The starting design was a 114-residue nanobody directed against pyruvate dehydrogenase E2 from Stigmatella aurantiaca, and it sat across several strands of the target and their neighboring loops. The structures and effects described here are model predictions, and none was tested experimentally.

Target sequence: MATRAPGGFVVLALKGTNTRMNVFEVNASDLAGINQLSINAPAGSLVVINIRGASATLSNLGIAMGGGINQKGILYNFVDATTLQASSIGLWGTVLAPYARVTFNNGAWDGGIYAVSMTGTAEGHLNVLRDRAACP

Starting nanobody: QVQLVESGGGLVQVGGSLRLSCVVSGSFSVLLSMGWYRQAPGKRREMVADIQRDGSTKYAGSVKGRFTISRDNAKKTSYLQMNNVKPEDTGVYYCRLLSFNVYWGQGTQVTVSS

In silico complex, binder last:
């Protein structure tokens, strides 16, 4: 479930209660202009975020985890993006962007990135996706 | 546990200057960006200034040319130099740290008097 907070600071909140799998549908445009992505789901569960849109921009965005979920349980599935531009973001989880050229600057990830190509200055920390549900 | 402590707020006369500081303590994996936001009574919290990991900066149009953000990574500190202040700059100023998570300070009051 996605909500926006009042007062000009924009939070996209995803809350799942299923102990096994929680799936969310968002447009890439819904990620533009937010200040925080909040992901709340049970420990040991998998969160799959299906993101639609031909291009995606993630900028100056914080990711908060709650309810017990950690980065090993989070999958960002960019369904159709051919470009993904990320800057000043710390990505908790695994990015699956099979059709995208990724540019990632001034940031970090803790998980994994699967893409056509990746360039930029971001630093990476390997943490393998826990449940590889539908992944190859 | 990451803590952000703002200081330097207070009363300042129109046209004057004030320097805000934000000291970060605690354990976090990376320091990506630091920024300053402000909130006037009855209004939305708005971005004032941001400084990225590579030192590049961004400012709200209303403060460009008057405010300068800087950071000292060794001291885990960001600074907001506020020059030529105006009444509309009155509000609570919040420090923001971007790591993987977003962290906020408690805020410091700035009051611009005519």

Residues are numbered sequentially along each chain, without an antibody numbering scheme. The nanobody's CDR3 lay against the target's strands around Ile63, Trp92 and Trp109. CDR1 met the target's Asn60, Ile89 and Gly107, while CDR2 made mostly polar contacts with the target's Asn60, Ser88, Asn106 and Glu123. Framework residues Arg44 and Trp104 rested on the target's Gly7 and Phe9, respectively. At each step, a script introduced substitutions into the best design so far.

## Step 1: Leu98Pro and Phe100Tyr

Both substitutions lay in CDR3. Leu98 packed against the target's Asn60, Leu61 and Ser88. Phe100 nestled among the target's Gly90, Leu91, Trp92, Ala108, Trp109 and Asp110, and formed a backbone-to-backbone hydrogen bond with its Ile63. Together, the substitutions made predicted binding much weaker, and the variant could not be placed reliably. Proline may have distorted the loop, or the added hydroxyl may have crowded the site.

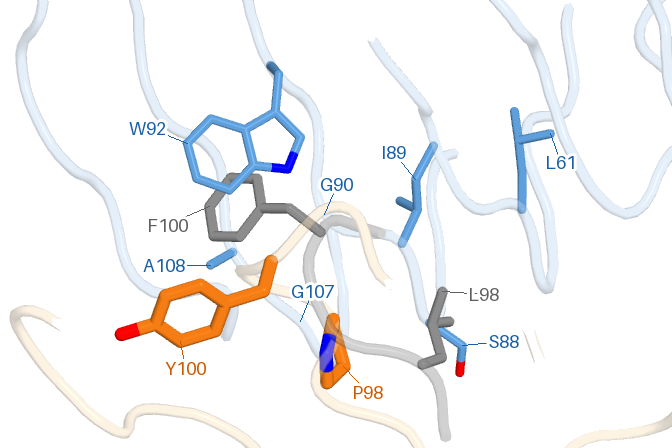
Leu98Pro and Phe100Tyr near the target's Leu61, Gly90 and Trp92, with old side chains gray, new ones orange and target residues blue. Throughout, dashed lines are the polar contacts of just the one model drawn; the discussion ignores those that don't recur across predictions.

## Step 2: Arg53Asn

Arg53, in CDR2, leaned on the target's Asn106 and formed a salt bridge with its Glu123. When Arg53Asn was modeled, the complex was destabilized. Its geometry was uncertain, and although the short, neutral asparagine cannot form a salt bridge, that loss could only be a tentative explanation.

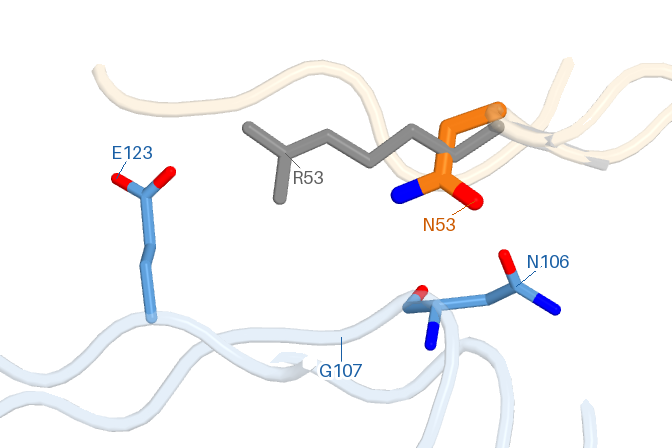
Arg53Asn, overlaid on the earlier design's pose, beside the target's Asn106 and Glu123.

## Step 3: Ser99Tyr and Asn101Gly

In CDR3, Ser99 only grazed the target's Gly90, while Asn101 hydrogen-bonded to its Trp92. The predicted effect of the pair on binding was unfavorable, and no dependable pose emerged. Glycine removes the bonding side chain and loosens the backbone, while tyrosine adds bulk, and either could have unsettled the loop.

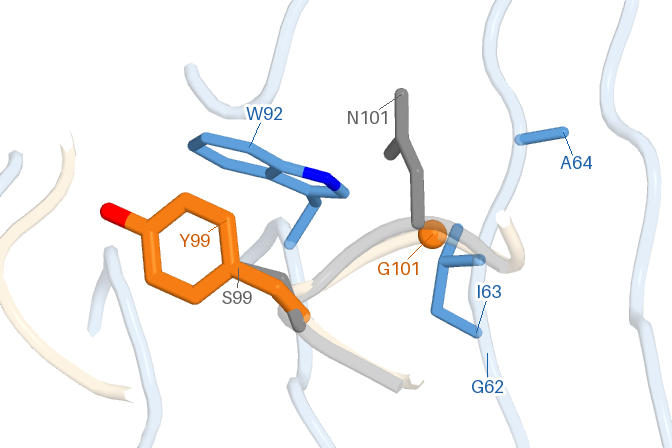
Ser99Tyr and Asn101Gly near the target's Ile63, Ala64 and Trp92.

## Step 4: Val102Ala

Val102, in CDR3, brushed the target's Asn35, Gln36 and Gly62. Val102Ala kept predicted affinity near baseline and was not retained. Alanine still grazed the target's Gln36 and Gly62, suggesting that valine's extra bulk contributed little in this design. Elsewhere, the nanobody's Gln52 gained packing on the target's Asn106, while Ser33 and Asp50 lost their hydrogen bonds to the target's Asn60.

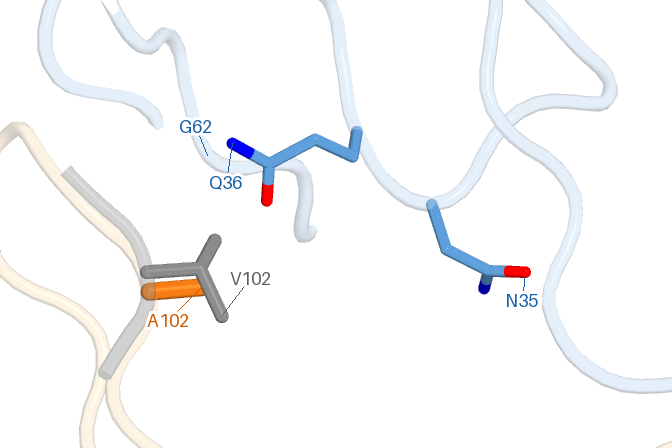
Val102Ala beside the target's Asn35, Gln36 and Gly62.

## Step 5: Phe100Leu

This substitution removed the CDR3 ring that lay against the target's Gly90 to Trp92 and Ala108 to Asp110. Phe100Leu made predicted binding far weaker, leaving no credible pose. Leucine is also hydrophobic, so the site probably depended on the size and flat shape of phenylalanine, which can lie close over small residues such as glycine and alanine.

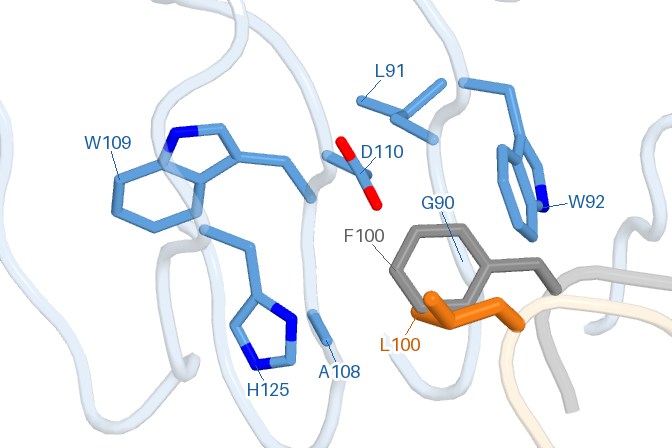
Phe100Leu among the target's Gly90, Trp92, Ala108 and Trp109.

## Step 6: Leu98Tyr and Phe100Val

In CDR3, Leu98 rested by the target's Leu61 and Ser88, and Phe100 by its Trp92 and Trp109. When both substitutions were modeled, the complex was strongly destabilized and its arrangement unresolved. Valine, smaller still than leucine, probably underfilled the site of Phe100, although tyrosine may also have interfered.

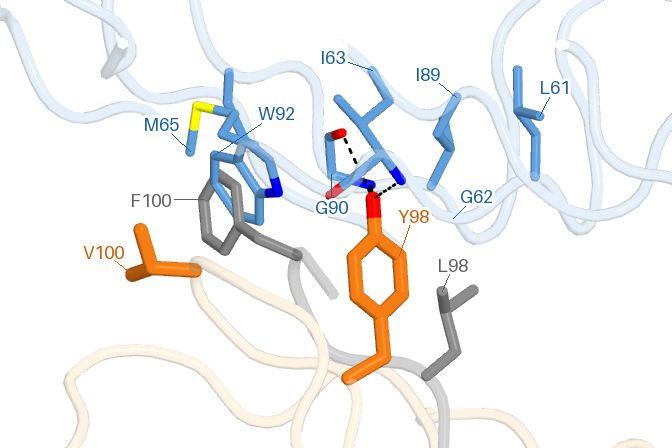
Leu98Tyr and Phe100Val near the target's Leu61, Ile63 and Trp92.

## Step 7: Leu32Ile

Leu32, in CDR1, packed against the target's Ile89 and Gly107. The computed effect of Leu32Ile on binding was unfavorable. Isoleucine kept both contacts and added the target's Ser88, but Ser33 and Asp50 lost their hydrogen bonds to the target's Asn60, and Arg53 its packing on the target's Asn106. Branching nearer the backbone may have shifted the loops. The contacts did not fully explain the result, since Val102Ala had lost the same hydrogen bonds without evident cost.

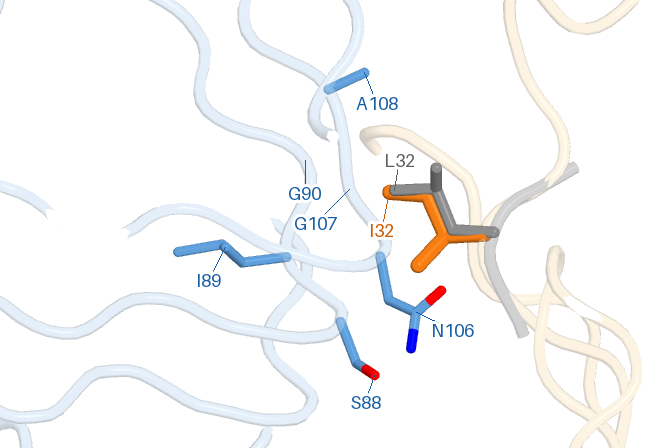
Leu32Ile beside the target's Ser88, Ile89 and Gly107.

## Step 8: Arg53Ser and Leu98Tyr

Arg53 linked CDR2 to the target's Asn106 and Glu123, and Leu98 linked CDR3 to its Asn60, Leu61 and Ser88. Relative to the best design so far, the pair sharply lowered predicted affinity. No trustworthy pose was obtained. Tyrosine may have been too large for position 98, but its effect was not isolated.

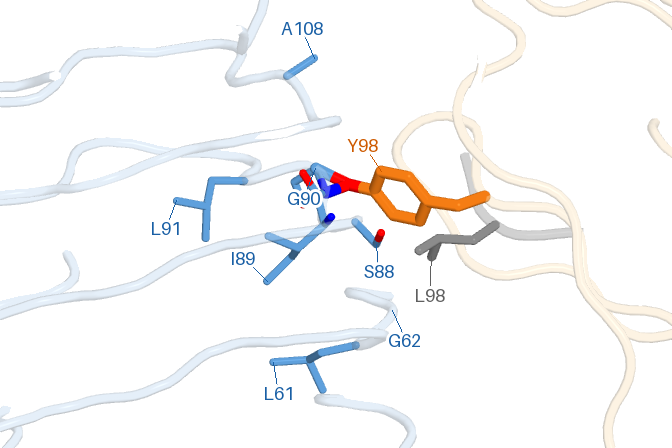
Leu98Tyr near the target's Leu61, Ser88 and Gly90.

## Step 9: Arg53Lys and Asp54Leu

In CDR2, Arg53 paired with the target's Glu123, and both residues packed on its Asn106, to which Asp54 also hydrogen-bonded through side chain and backbone. The substitutions weakened predicted binding and left the placement in doubt. Lysine preserved the positive charge, whereas leucine has no side-chain hydrogen bonding, which made position 54 a plausible but unproven cause.

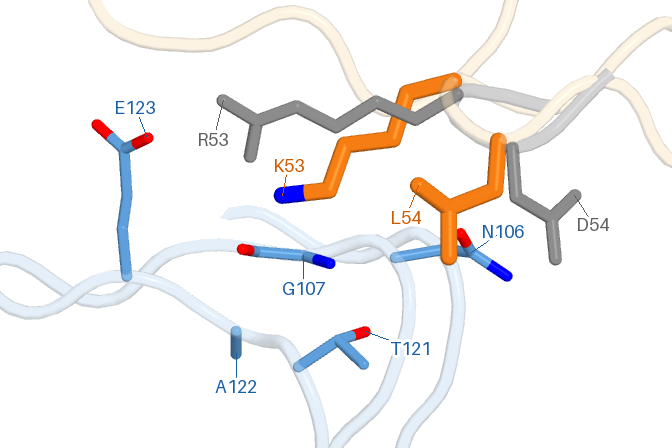
Arg53Lys and Asp54Leu, overlaid on the earlier design's pose, near the target's Asn106 and Glu123.

## Step 10: Leu98Asn

Leu98 made CDR3 packing contacts with the target's Asn60, Leu61 and Ser88. When Leu98Asn was modeled, the complex was essentially unaffected, and leucine was kept. Asparagine hydrogen-bonded to the backbone of the target's Leu61 and Ser88. Being similar in size to leucine, it apparently fitted the same space and offset lost packing with polar contacts.

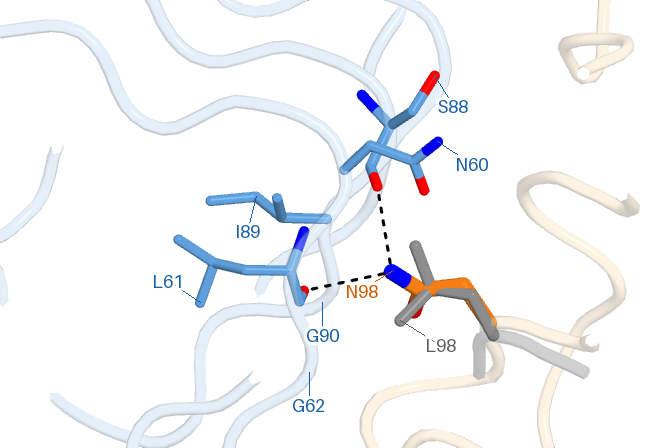
Leu98Asn beside the target's Asn60, Leu61 and Ser88.

## Step 11: Leu32Arg and Val102His

Leu32 of CDR1 lay on the target's Ile89 and Gly107, while Val102 of CDR3 lightly touched its Asn35, Gln36 and Gly62. The predicted effect on binding was strongly unfavorable, with no well-defined pose. A long, charged arginine probably suited the nonpolar contact poorly, though histidine's bulk could have contributed.

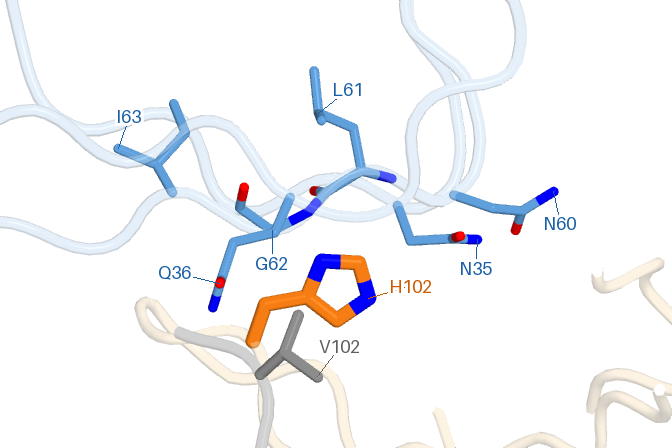
Val102His near the target's Asn35, Gln36 and Gly62.

## Step 12: Leu32Arg and Leu98Asp

These leucines, in CDR1 and CDR3, packed against the target's adjacent Ile89 and Ser88, respectively. Replacing both greatly lowered predicted affinity, and the variant could not be positioned with confidence. Burying charges was a likely penalty. Aspartate also lacks the amide donor that asparagine could offer to the target's backbone.

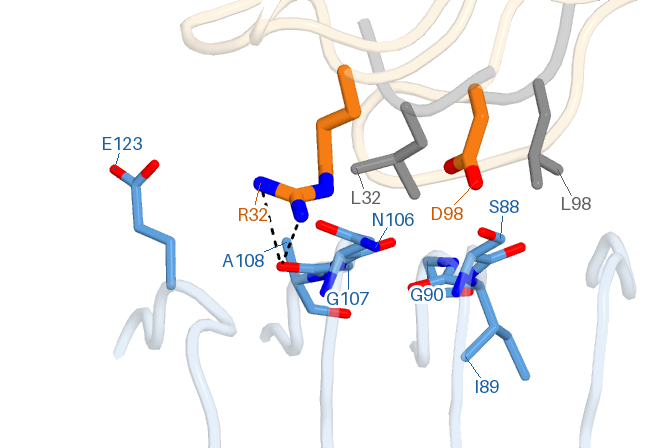
Leu32Arg and Leu98Asp near the target's Ser88, Ile89 and Gly107.

## Step 13: Arg53Ser and Asn101Thr

Arg53 of CDR2 contacted the target's Asn106 and Glu123, and Asn101 of CDR3 hydrogen-bonded to its Trp92. The pair made predicted binding stronger, and this variant became the best design so far. Ser53 merely skimmed the target's Asn106, so the salt bridge was dispensable in this combination. Thr101 hydrogen-bonded to the backbone of the target's Ile63 and packed on its Trp92, while framework Met47 gained a backbone-to-backbone hydrogen bond with the target's Gly7. Threonine's hydroxyl and methyl groups plausibly suited this mixed surface, but neither substitution was tested alone.

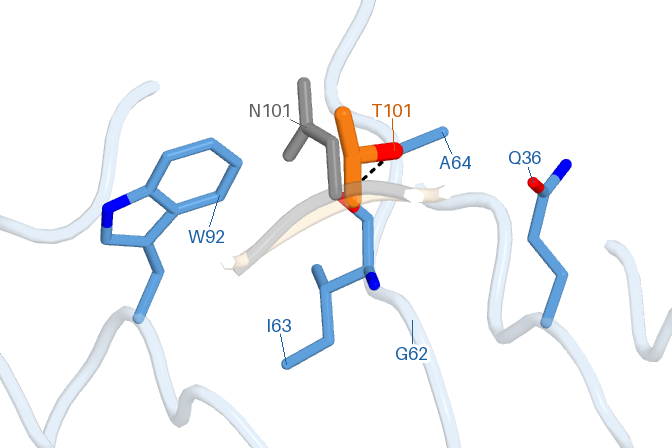
Asn101Thr beside the target's Ile63, Ala64 and Trp92.

## Step 14: Leu32Phe and Phe100Tyr

In the updated design, Leu32 still held CDR1 against the target's Ile89 and Gly107, and Phe100 held CDR3 against the strands bearing its Trp92 and Trp109. When the substitutions were modeled, the complex was severely destabilized, with no convincing pose. Both enlarged a packed side chain, so crowding at either site was possible.

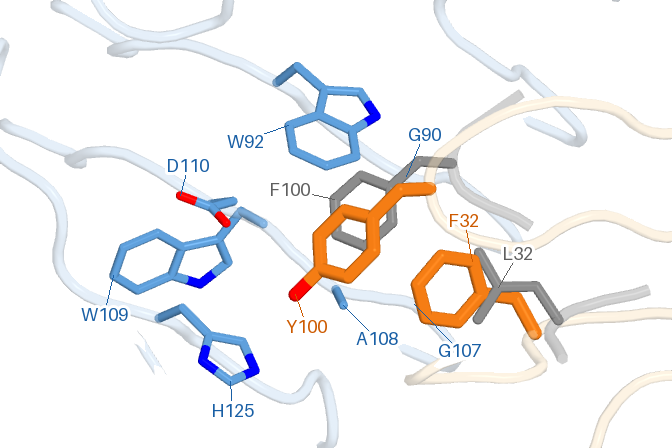
Leu32Phe and Phe100Tyr near the target's Gly90, Trp92 and Gly107.

## Step 15: Arg96Leu

Arg96, at the base of CDR3, hydrogen-bonded to the target's Asn60. The predicted effect of Arg96Leu on binding was favorable, and it was carried forward alongside Arg53Ser and Asn101Thr. Leucine gave up that bond and packed on the target's Phe9. Nonpolar contact with the ring, and perhaps relief from burying a charge, apparently outweighed the loss.

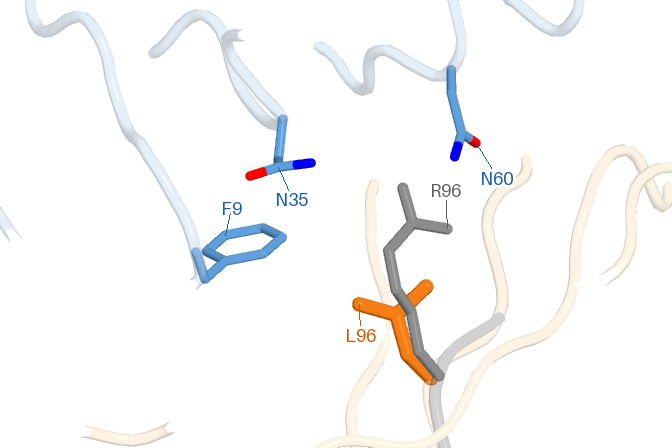
Arg96Leu beside the target's Phe9, Asn35 and Asn60.

## Step 16: Leu32Gln and Phe100Gln

Leu32 of CDR1 covered the target's Ile89 and Gly107, and Phe100 of CDR3 lay between its Gly90 and Asp110. Against the best design so far, the two glutamines lowered predicted affinity substantially and gave no reliable pose. Flexible, polar side chains were probably poor replacements at these closely packed sites.

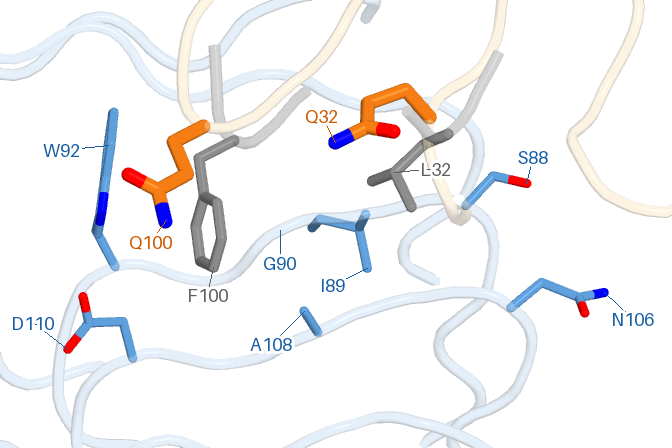
Leu32Gln and Phe100Gln, overlaid on the earlier design's pose, near the target's Ile89, Trp92 and Ala108.

## Step 17: Asp54Tyr and Leu98Ala

Asp54 of CDR2 hydrogen-bonded to the target's Asn106, while Leu98 of CDR3 now packed on its Asn60 and Leu61. The substitutions made predicted binding much weaker, and the pose was uncertain. Tyrosine may have disrupted the polar contact, or alanine may have left a gap.

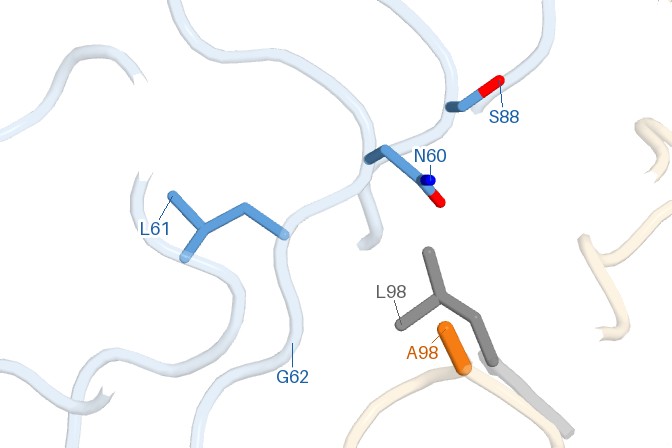
Leu98Ala, overlaid on the earlier design's pose, near the target's Asn60, Leu61 and Ser88.

## The resulting design and the target's preferences

The best design overall combined Arg53Ser, Arg96Leu and Asn101Thr. It was predicted to bind far better than the starting nanobody, with moderate confidence in the modeled interface.

Final nanobody: QVQLVESGGGLVQVGGSLRLSCVVSGSFSVLLSMGWYRQAPGKRREMVADIQSDGSTKYAGSVKGRFTISRDNAKKTSYLQMNNVKPEDTGVYYCLLLSFTVYWGQGTQVTVSS

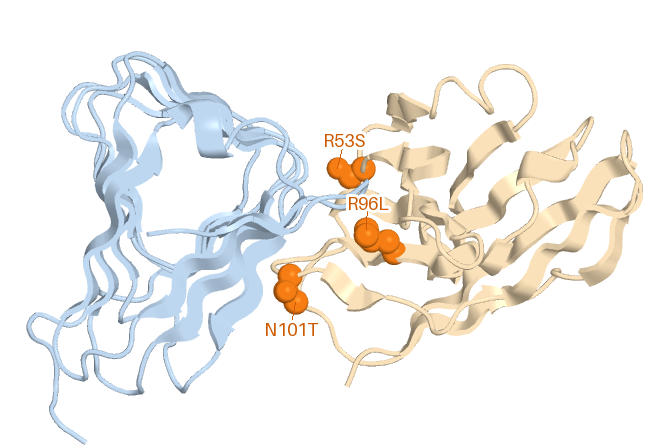
The whole final complex, with the target pale blue, the nanobody pale orange and side chains that differ from the start as orange spheres.

The predictions favored phenylalanine at nanobody position 100, against the strands bearing the target's Trp92 and Trp109. They favored leucine at 32, over the target's Ile89 and Gly107, and leucine at 96, which joined Tyr37, Val102 and Trp104 in packing on the target's Phe9. Position 98 accepted a medium-sized, uncharged side chain, either leucine or asparagine. Threonine at 101 and serine at 53 were favored as a pair. Around this packing, Ser33 and Asp50 hydrogen-bonded to the target's Asn60, Gln52 to its Ser88, and Asp54 to its Asn106.

The predictions argued most directly against Phe100Leu, Leu32Ile and Arg53Asn, each tested alone. With less certainty, because the substitutions came in pairs, they also disfavored other replacements of Phe100, bulky or polar residues at 32, hydrophobic residues at 54, and proline, tyrosine, aspartate or alanine at 98.